# Refining an antibody against a DUF2914 protein, mutation by mutation

The target is a DUF2914 domain-containing protein from Cytophagales. Its site combines β-strands, which offer hydrophobic side chains and backbone for hydrogen bonding, with neighbouring loops.

Target sequence: MTFEPTSQLLAFVLPMSFRKGDLTFSRATNARDEIHISVAPDTKPRHVVSTAQLAKGIWRVVLNWSDGRLQYHDEKEISVV

Starting antibody Fv: VH: QVQLVQSGAEVKKPGSSVKVSCKASGGSVRSFAVSWVRQAPGQGLEWMGWILPFFGLTNYAQKFQGRVIITADESSNTAYMELNSLKSEDTAVYYCAKGHLYLVPSPYGIIILHVEIWGQGTMVTVSS VL: DIVLTQTPLSLPVSLGDQASISCRSSQSLLDEYGNTFLHWYLQKPGQSPKLLIYKVSNRYSGVPDRFSGSGSGTDFTLKISRVEAEDLGVYFCSQVDSDGRTTFGAGTKLELK

Structure prediction before any mutation:
């Protein structure tokens, strides 16, 4: 995952073997307070989420994805200013 | 395991307002999107709008722009739909529903694709 | 706004029949990324609607495999291979546009002959 704060974007690339994905945003101050967004296999490998409407502060972002056999995990902490 | 329980039926006069509540249990209202859909007696479904409290986002159907206000209060774990300037045509059952979020190519990147868990509905009758 | 036209508005059946319900949109629902956000709901008498099929052909969790969805562009179909008593009610198609706004078809009432 790549955070571009000037462009207010979070980007990630998934391989063509990708079957399903789950993107989770949580506040660093309360990990129980999280939201799940489905990322379905589709026509494009590059996926982009706008961060323009996120409140200022520290966000933990977790991407869990699968190729149908194995589970993969990626995690990033982003600072929205 | 999320459940949505709505406030009771209301009888209103034309020109007044109604505020329907939707209390979540088994999950935090901040952690999912809430969509509002109404159904006039003997009629089909009509989408009114949704709120995504986690990101502070709302989206309203054009028909209700300026008359509907959708909010969420995390301290009471409750979403609200307020409809102003009521007319007799607003007589309907009002449903809240938990929305499923998808990442899509759009200005926000995130939309409510479909709804999966519904409240029991709230009858609002507008009569003079 | 995208208009969804369902046919028929009423579909009388006997238990065990195959049923087929059509939903036609006023414009193509195929977006520039290859997605089609066309869904089917069932509302049983006195109940809230329930999701059956999402994105044209995907059955929601717990939905029996006798339900299937198909179609593309402007023409979509929900099929029930063998109607059971629990399948009776009103079926709605819906779509979500690129702005995240939803419209519904007028509904098709599946009822016993």
């Amino acid at each position: 995952m790549t955070f571009e704060p000037t462009s207010q974007l979070l980007a990630f690339v998934l391989p063509m073997s990708f079957r399903k994905g789950d993107l989770t945003f949580s506040r660093a101050t309360n990990a129980r307070d999280e939201i799940h967004i489905s990322v379905a296999p589709d026509t494009k490998p590059r996926h982009v989420v706008s961060t323009a409407q996120l409140a200022k502060g520290i966000w933990r972002v977790v991407l869990n994805w699968s190729d149908g056999r194995l589970q993969y995990h990626d995690e990033k902490e982003i600072s929205v200013v | 395991q999320v459940q949505l329980v709505q406030s009771g039926a209301e009888v209103k006069k034309p020109g007044s307002s109604v505020k329907v509540s939707c209390k979540a249990s088994g999950g935090s209202v901040r952690s999912f999107a809430v969509s509002w859909v109404r159904q006039a007696p003997g009629q089909g479904l009509e989408w009114m709008g949704w709120i995504l409290p986690f990101f502070g986002l709302t989206n309203y159907a054009q028909k209700f722009q300026g008359r509907v206000i959708i909010t969420a209060d995390e301290s009471s774990n409750t979403a609200y739909m307020e409809l102003n300037s009521l007319k007799s045509e607003d007589t309907a059952v009002y449903y809240c529903a938990k929305g499923h979020l998808y990442l899509v190519p759009s200005p926000y990147g995130i939309i409510i694709l479909h709804v999966e868990i519904w409240g029991q509905g709230t009858m609002v009758t507008v009569s003079s | 706004d995208i208009v969804l036209t369902q046919t028929p508005l009423s579909l009388p059946v006997s238990l065990g029949d195959q049923a087929s319900i059509s939903c036609r949109s006023s414009q193509s629902l195929l977006d520039e990324y290859g997605n089609t956000f066309l869904h089917w709901y069932l509302q049983k008498p006195g109940q809230s609607p329930k999701l059956l099929i999402y994105k044209v052909s995907n059955r929601y969790s717990g939905v029996p495999d006798r339900f299937s969805g198909s179609g593309s562009g402007t023409d979509f179909t929900l099929k029930i291979s063998r109607v059971e008593a629990e399948d009776l009610g009103v079926y709605f198609c819906s779509q979500v546009d690129s702005d995240g706004r939803t419209t519904f078809g007028a509904g098709t009432k599946l009822e016993l002959k």

Residues are numbered sequentially along each chain. All structures, and all verdicts on whether binding rises, falls or holds, are computed rather than measured. Each design is compared with the running best, initially the starting antibody, and its mutations are kept only if it takes that place. Mutations come in pairs, so neither can be credited alone.

## 1. Heavy-chain F55->Y + light-chain Y33->L

Heavy-chain F55, in CDR-H2, rests against target F25, I35, I37 and L54, while light-chain Y33, in CDR-L1, touches target K44. The design is a poorer predicted binder. Y55 leaves the hydrophobic patch for target Q53, and L33 meets target D42. Burying tyrosine's hydroxyl among nonpolar side chains may be too costly.

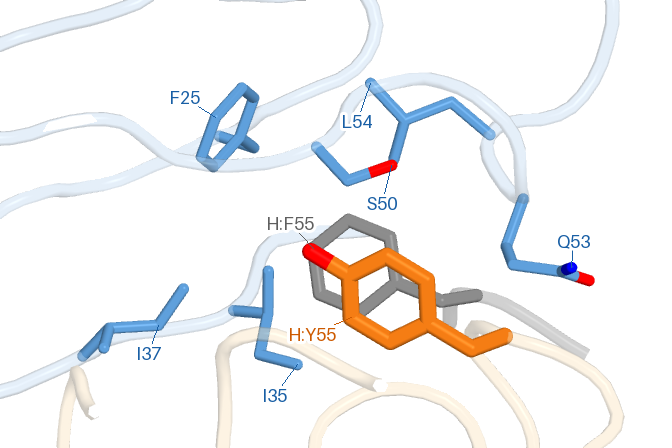
Heavy-chain F55->Y near target F25, I35, I37 and Q53, with the old side chain gray, the new one orange and the target blue. Throughout, dashed lines are the polar contacts of just the one model drawn; the text follows the consensus of the predictions, so the two can differ.

## 2. Heavy-chain F54->W + P107->L

F54, in CDR-H2, contacts target F25, D33, E34, I35 and W59, whereas P107, in CDR-H3, has no steady partner. Predicted binding is reduced. The complex cannot be modelled reliably, so crowding by the larger tryptophan is only a possibility.

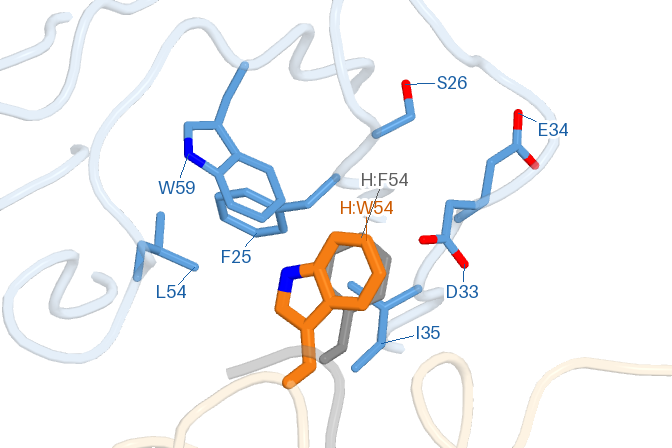
Heavy-chain F54->W beside target F25, D33, I35 and W59.

## 3. Heavy-chain S31->P + L103->P

S31, in CDR-H1, hydrogen-bonds to the backbone of target E34. L103, in CDR-H3, lies against target F12, V39 and V49 and pairs its backbone with target S38. The result is a large predicted loss, with no dependable pose. Proline lacks an amide hydrogen and restricts the backbone, so it could disrupt that pairing.

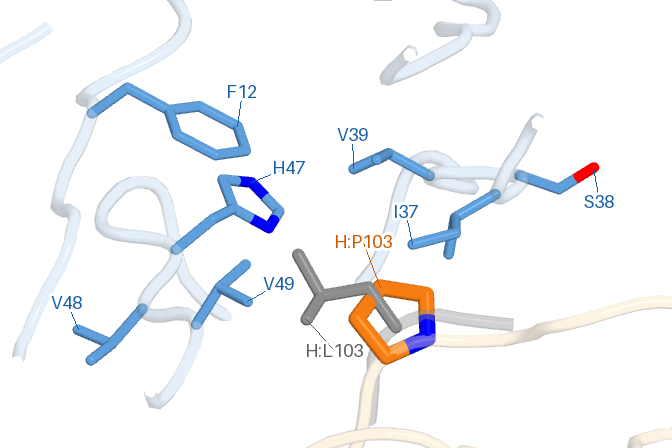
Heavy-chain L103->P, overlaid on the earlier design's pose, with target F12, S38, V39 and V49.

## 4. Heavy-chain F54->R + L103->I

F54 sits by target F25, I35 and W59, and L103 by target F12, V39 and V49. This pair is predicted to diminish binding sharply. Where the new side chains go is uncertain, but arginine's charge probably suits such nonpolar surroundings poorly.

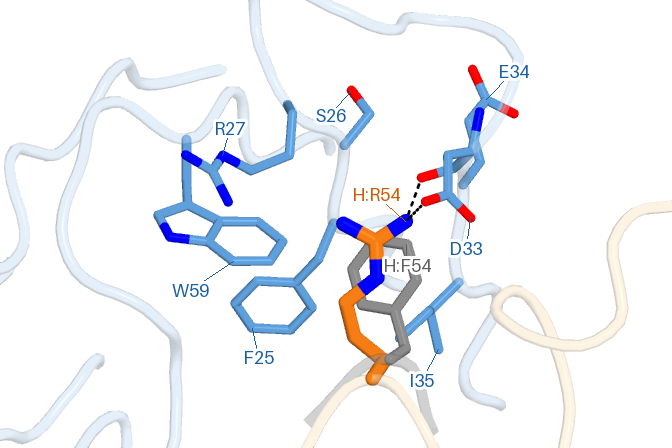
Heavy-chain F54->R with target F25, R27, D33, I35 and W59.

## 5. Heavy-chain L57->T + Y102->H

L57, in CDR-H2, leans on target Q53, and Y102, in CDR-H3, on target S38. Predicted binding is essentially unchanged, so the starting antibody remains the running best. H102 adds a hydrogen bond to target S38 and contact with target A40, while T57 only grazes Q53. These small changes may cancel.

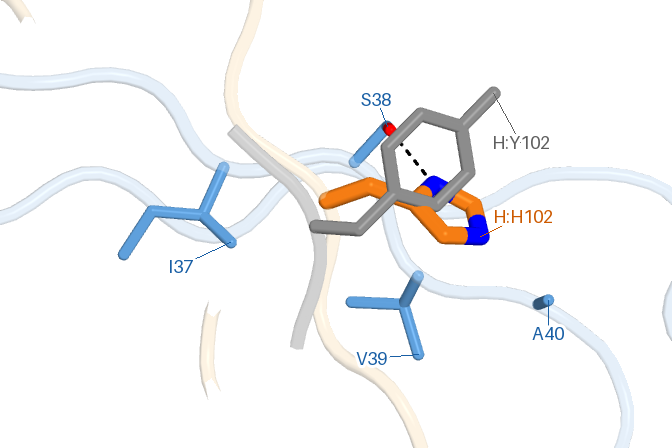
Heavy-chain Y102->H alongside target S38 and A40.

## 6. Heavy-chain R30->N + L103->R

R30, in CDR-H1, forms a salt bridge with target D33, and L103 covers the patch around target F12 and V49. The design is a much poorer predicted binder and yields no trustworthy pose. Asparagine cannot form the salt bridge, but a charge at hydrophobic position 103 seems the likelier problem.

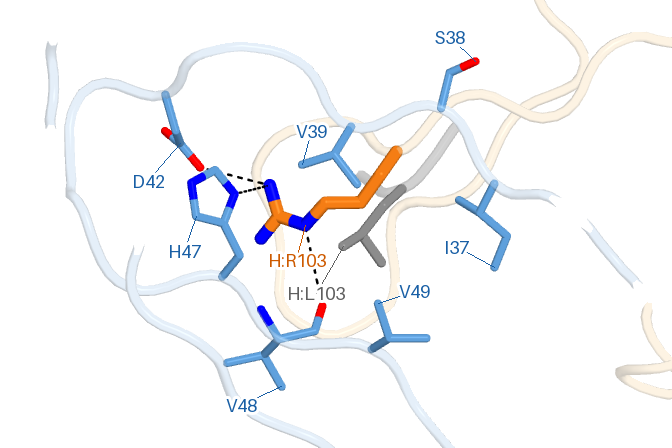
Heavy-chain L103->R near target S38, V39, D42 and V49.

## 7. Heavy-chain F54->L + L57->Y

Within CDR-H2, F54 touches target F25, D33, E34, I35 and W59, and L57 touches target Q53. Predicted binding is improved, and both mutations enter the running best. L54 retains target I35 and W59, and Y57 lies against Q53. Position 54 now touches less of the target, so contacts alone do not explain the gain, though leucine may fit with less strain.

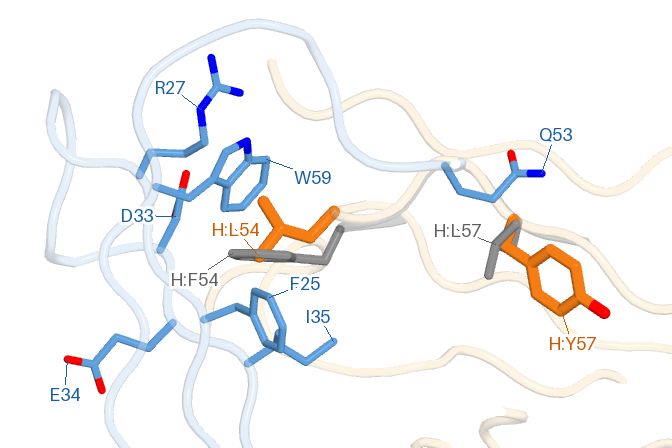
Heavy-chain F54->L + L57->Y with target F25, I35, Q53 and W59.

## 8. Heavy-chain R30->I + F55->W

In the running best, R30 pairs with target D33 but also sits near the positively charged target R27. F55 occupies the patch of target F25, I35, I37 and L54. The result is a predicted gain, and both mutations are carried forward.

W55 keeps those partners, reaches target V49 and hydrogen-bonds to the backbone of target S50. Tryptophan plausibly suits this spot because it combines a broad nonpolar face with an NH donor. I30 only brushes R27 and D33, shedding a likely repulsion along with the salt bridge. Heavy-chain L54 gains a backbone hydrogen bond with target A55, although it loses contact with target I35, as do heavy-chain L52 and L101.

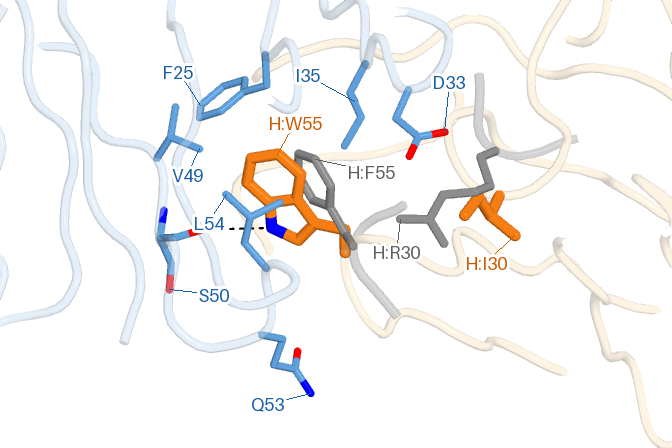
Heavy-chain R30->I + F55->W with target F25, D33, I35, V49 and S50.

## 9. Heavy-chain G27->Q + L54->F

G27, in CDR-H1, makes no lasting contact. L54 touches target D33 and W59 and pairs its backbone with target A55. Predicted binding is greatly reduced. F54 keeps these contacts and adds target I35, and Q27 skims target E34, but heavy-chain W55 loses target V49. The restored ring may displace its tryptophan neighbour, or CDR-H1 may need glycine's flexibility.

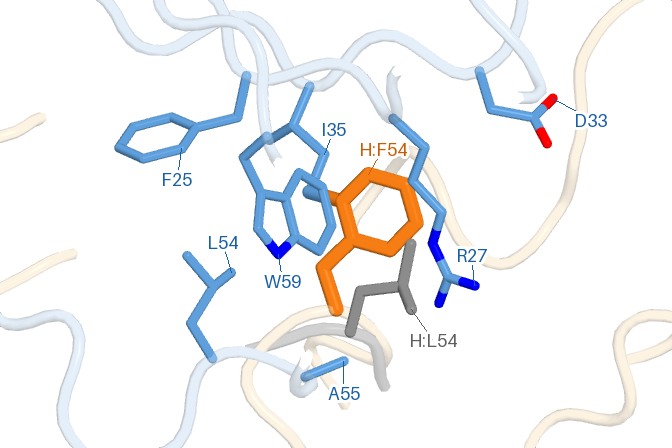
Heavy-chain L54->F beside target D33, I35, A55 and W59.

## 10. Heavy-chain S28->G + W55->R

S28, in CDR-H1, hydrogen-bonds to target D33, while W55 covers target F25, I35, I37, V49 and L54. A large predicted loss follows. R55 contacts only target Q53, G28 merely grazes target R32, and heavy-chain L54 loses its bond to target A55. Vacating the hydrophobic patch is probably costly, as it may be with tyrosine in design 1.

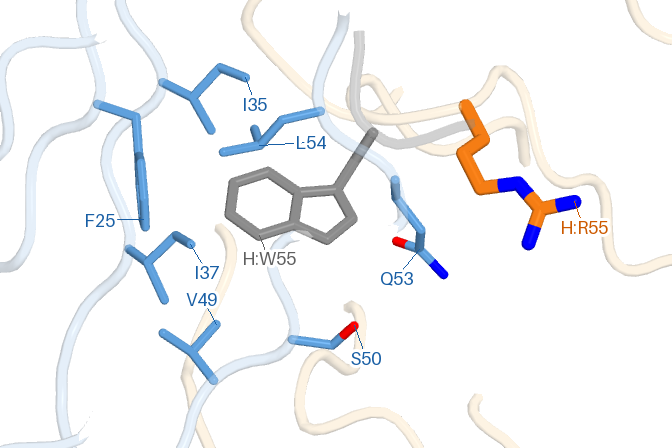
Heavy-chain W55->R with target F25, I35, I37, V49 and Q53.

## 11. Heavy-chain L54->I + L103->I

L54 rests on target D33 and W59, and L103 on target F12 and V49. The design is a poorer predicted binder. I54 trades D33 for target I35, I103 adds target L23, I37 and V39, and heavy-chain S31 loses its bond to target E34. Isoleucine branches closer to the backbone than leucine, which may strain these loops despite the extra packing.

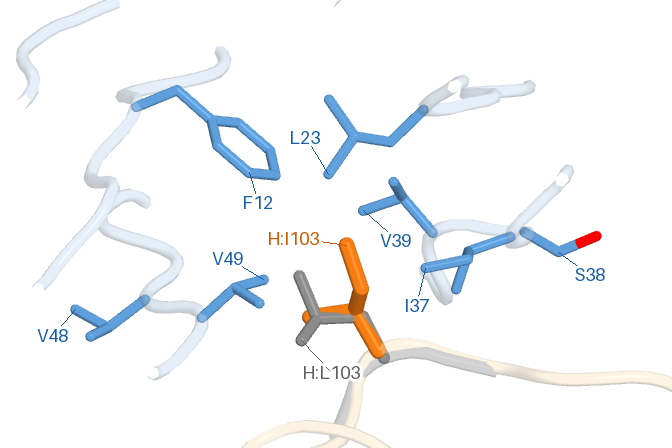
Heavy-chain L103->I among target F12, L23, I37, V39 and V49.

## 12. Heavy-chain Y57->Q + L103->H

Y57 now only brushes target Q53, and L103 sits against target F12 and V49. The mutations are predicted to diminish binding greatly. Q57 remains marginal. H103 keeps the backbone bond with target S38 and contacts target V39, H47 and V49, but leaves F12. Heavy-chain S28 also loses its bond to target D33. A polar ring is probably a weak substitute for leucine here.

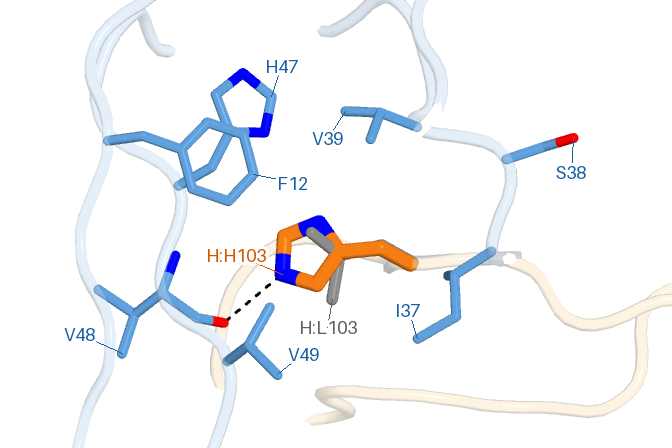
Heavy-chain L103->H near target F12, V39, H47 and V49.

## 13. Heavy-chain G56->D + L103->I

G56, in CDR-H2, lightly touches target Q53, while L103 meets target F12 and V49. The design is a far poorer predicted binder. D56 gains nothing, I103 shifts to target L23, I37 and V39, and CDR-H1 loses hydrogen bonds to target D33 and E34. An unpaired charge may compound an awkward fit at position 103.

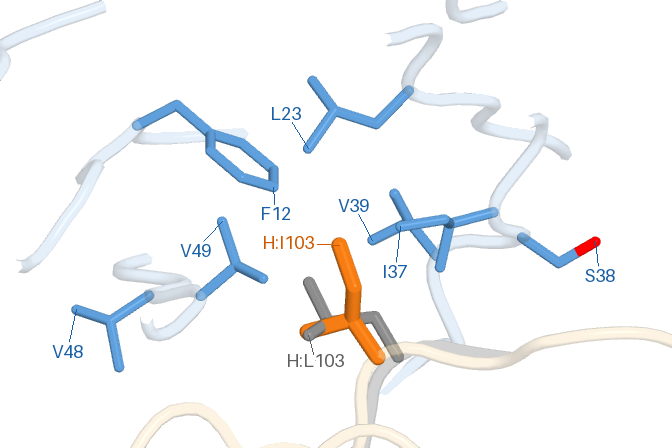
Heavy-chain L103->I with target F12, L23, I37, S38 and V39.

## 14. Heavy-chain G56->N + P107->E

G56 is in only slight contact with target Q53, and P107 has no consistent partner. This pair is predicted to boost binding, and the design becomes the running best. N56 hydrogen-bonds with Q53, involving the backbone of each, while E107 just reaches target V48. Heavy-chain L54 regains target I35, and heavy-chain W55 adds Q53. Asparagine tolerates backbone shapes often adopted by glycine, so it may preserve the turn while securing CDR-H2.

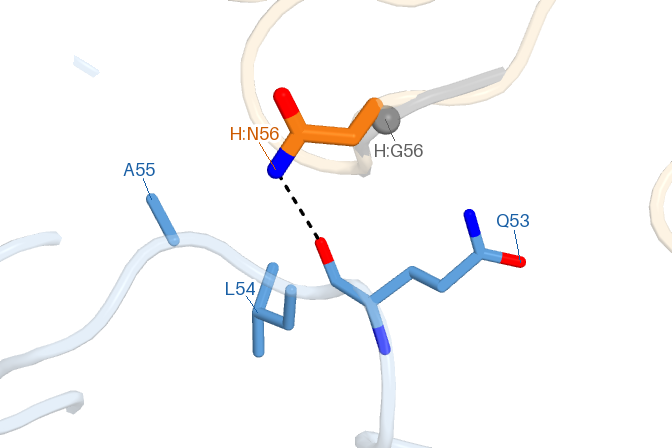
Heavy-chain G56->N next to target Q53, L54 and A55.

## 15. Heavy-chain I30->M + L103->Y

I30 grazes target R27 and D33. L103 contacts target F12 and V49, with backbone bonds to target S38 and A40. Predicted binding is reduced. M30 finds no steady partner. Y103 keeps leucine's contacts and adds target V39, H47 and V48, including a hydrogen bond to the V48 backbone. However, heavy-chain Y108 loses its backbone bond with target S50, suggesting that the bulkier ring disturbs CDR-H3.

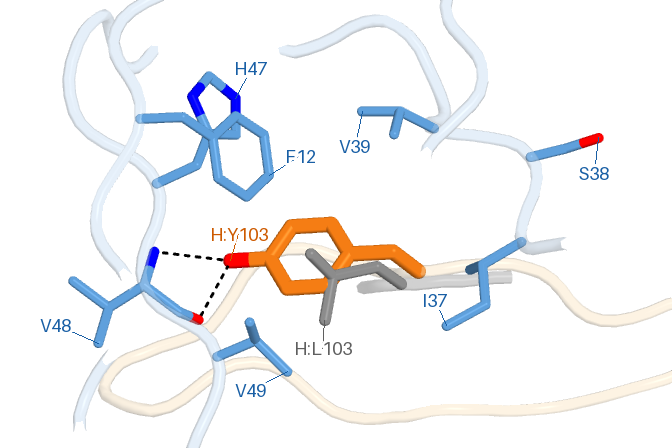
Heavy-chain L103->Y among target F12, V39, H47, V48 and V49.

## 16. Heavy-chain G109->S + light-chain F37->L

Heavy-chain G109, in CDR-H3, skims target V48, and light-chain F37, in CDR-L1, skims target A40. The outcome is a predicted loss. Neither new residue holds a target contact. CDR-H3 gains packing elsewhere, but light-chain Y33 loses target D42 and light-chain N35 loses its bond to target P41. The original residues may help position the loops.

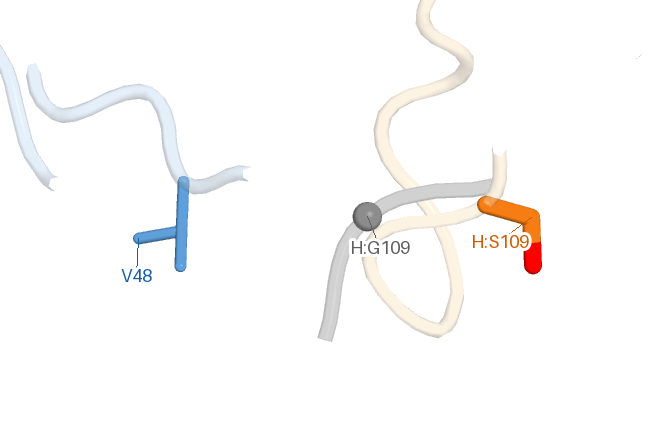
Heavy-chain G109->S beside target V48.

## What this target wants from a binder

The overall best is design 14, a far better predicted binder than the start. It carries heavy-chain R30->I + F54->L + F55->W + G56->N + L57->Y + P107->E.

Final sequence: VH: QVQLVQSGAEVKKPGSSVKVSCKASGGSVISFAVSWVRQAPGQGLEWMGWILPLWNYTNYAQKFQGRVIITADESSNTAYMELNSLKSEDTAVYYCAKGHLYLVPSEYGIIILHVEIWGQGTMVTVSS VL: DIVLTQTPLSLPVSLGDQASISCRSSQSLLDEYGNTFLHWYLQKPGQSPKLLIYKVSNRYSGVPDRFSGSGSGTDFTLKISRVEAEDLGVYFCSQVDSDGRTTFGAGTKLELK

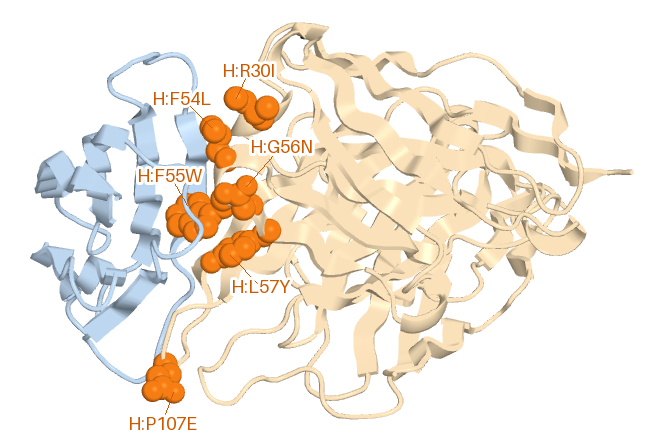
The whole final complex, with the target pale blue, the antibody pale orange and side chains that differ from the start as orange spheres.

The predictions favor hydrophobic anchors supported by backbone hydrogen bonds. In CDR-H2, they favor tryptophan at heavy-chain 55, covering target F25, I35, I37, V49 and L54 and bonding to the backbone of target S50. On either side, they favor a moderately sized leucine at 54, against target I35 and W59, and a neutral, polar asparagine at 56, facing target Q53.

In CDR-H3, heavy-chain L101 and L103 pair with the target strand at S38, and leucine is the preferred side chain against target F12 and V49. Heavy-chain S28 and S31 and light-chain N35 add polar contacts, while the starting salt bridge to target D33 appears dispensable.

Although no mutation is tested alone, the predictions argue against arginine at heavy-chain 54, 55 or 103, tyrosine at 55, and aromatic rings or isoleucine at 54. They also favor leaving heavy-chain L103 in place: every design that replaces it is a poorer predicted binder, even when the new side chain touches more of the target.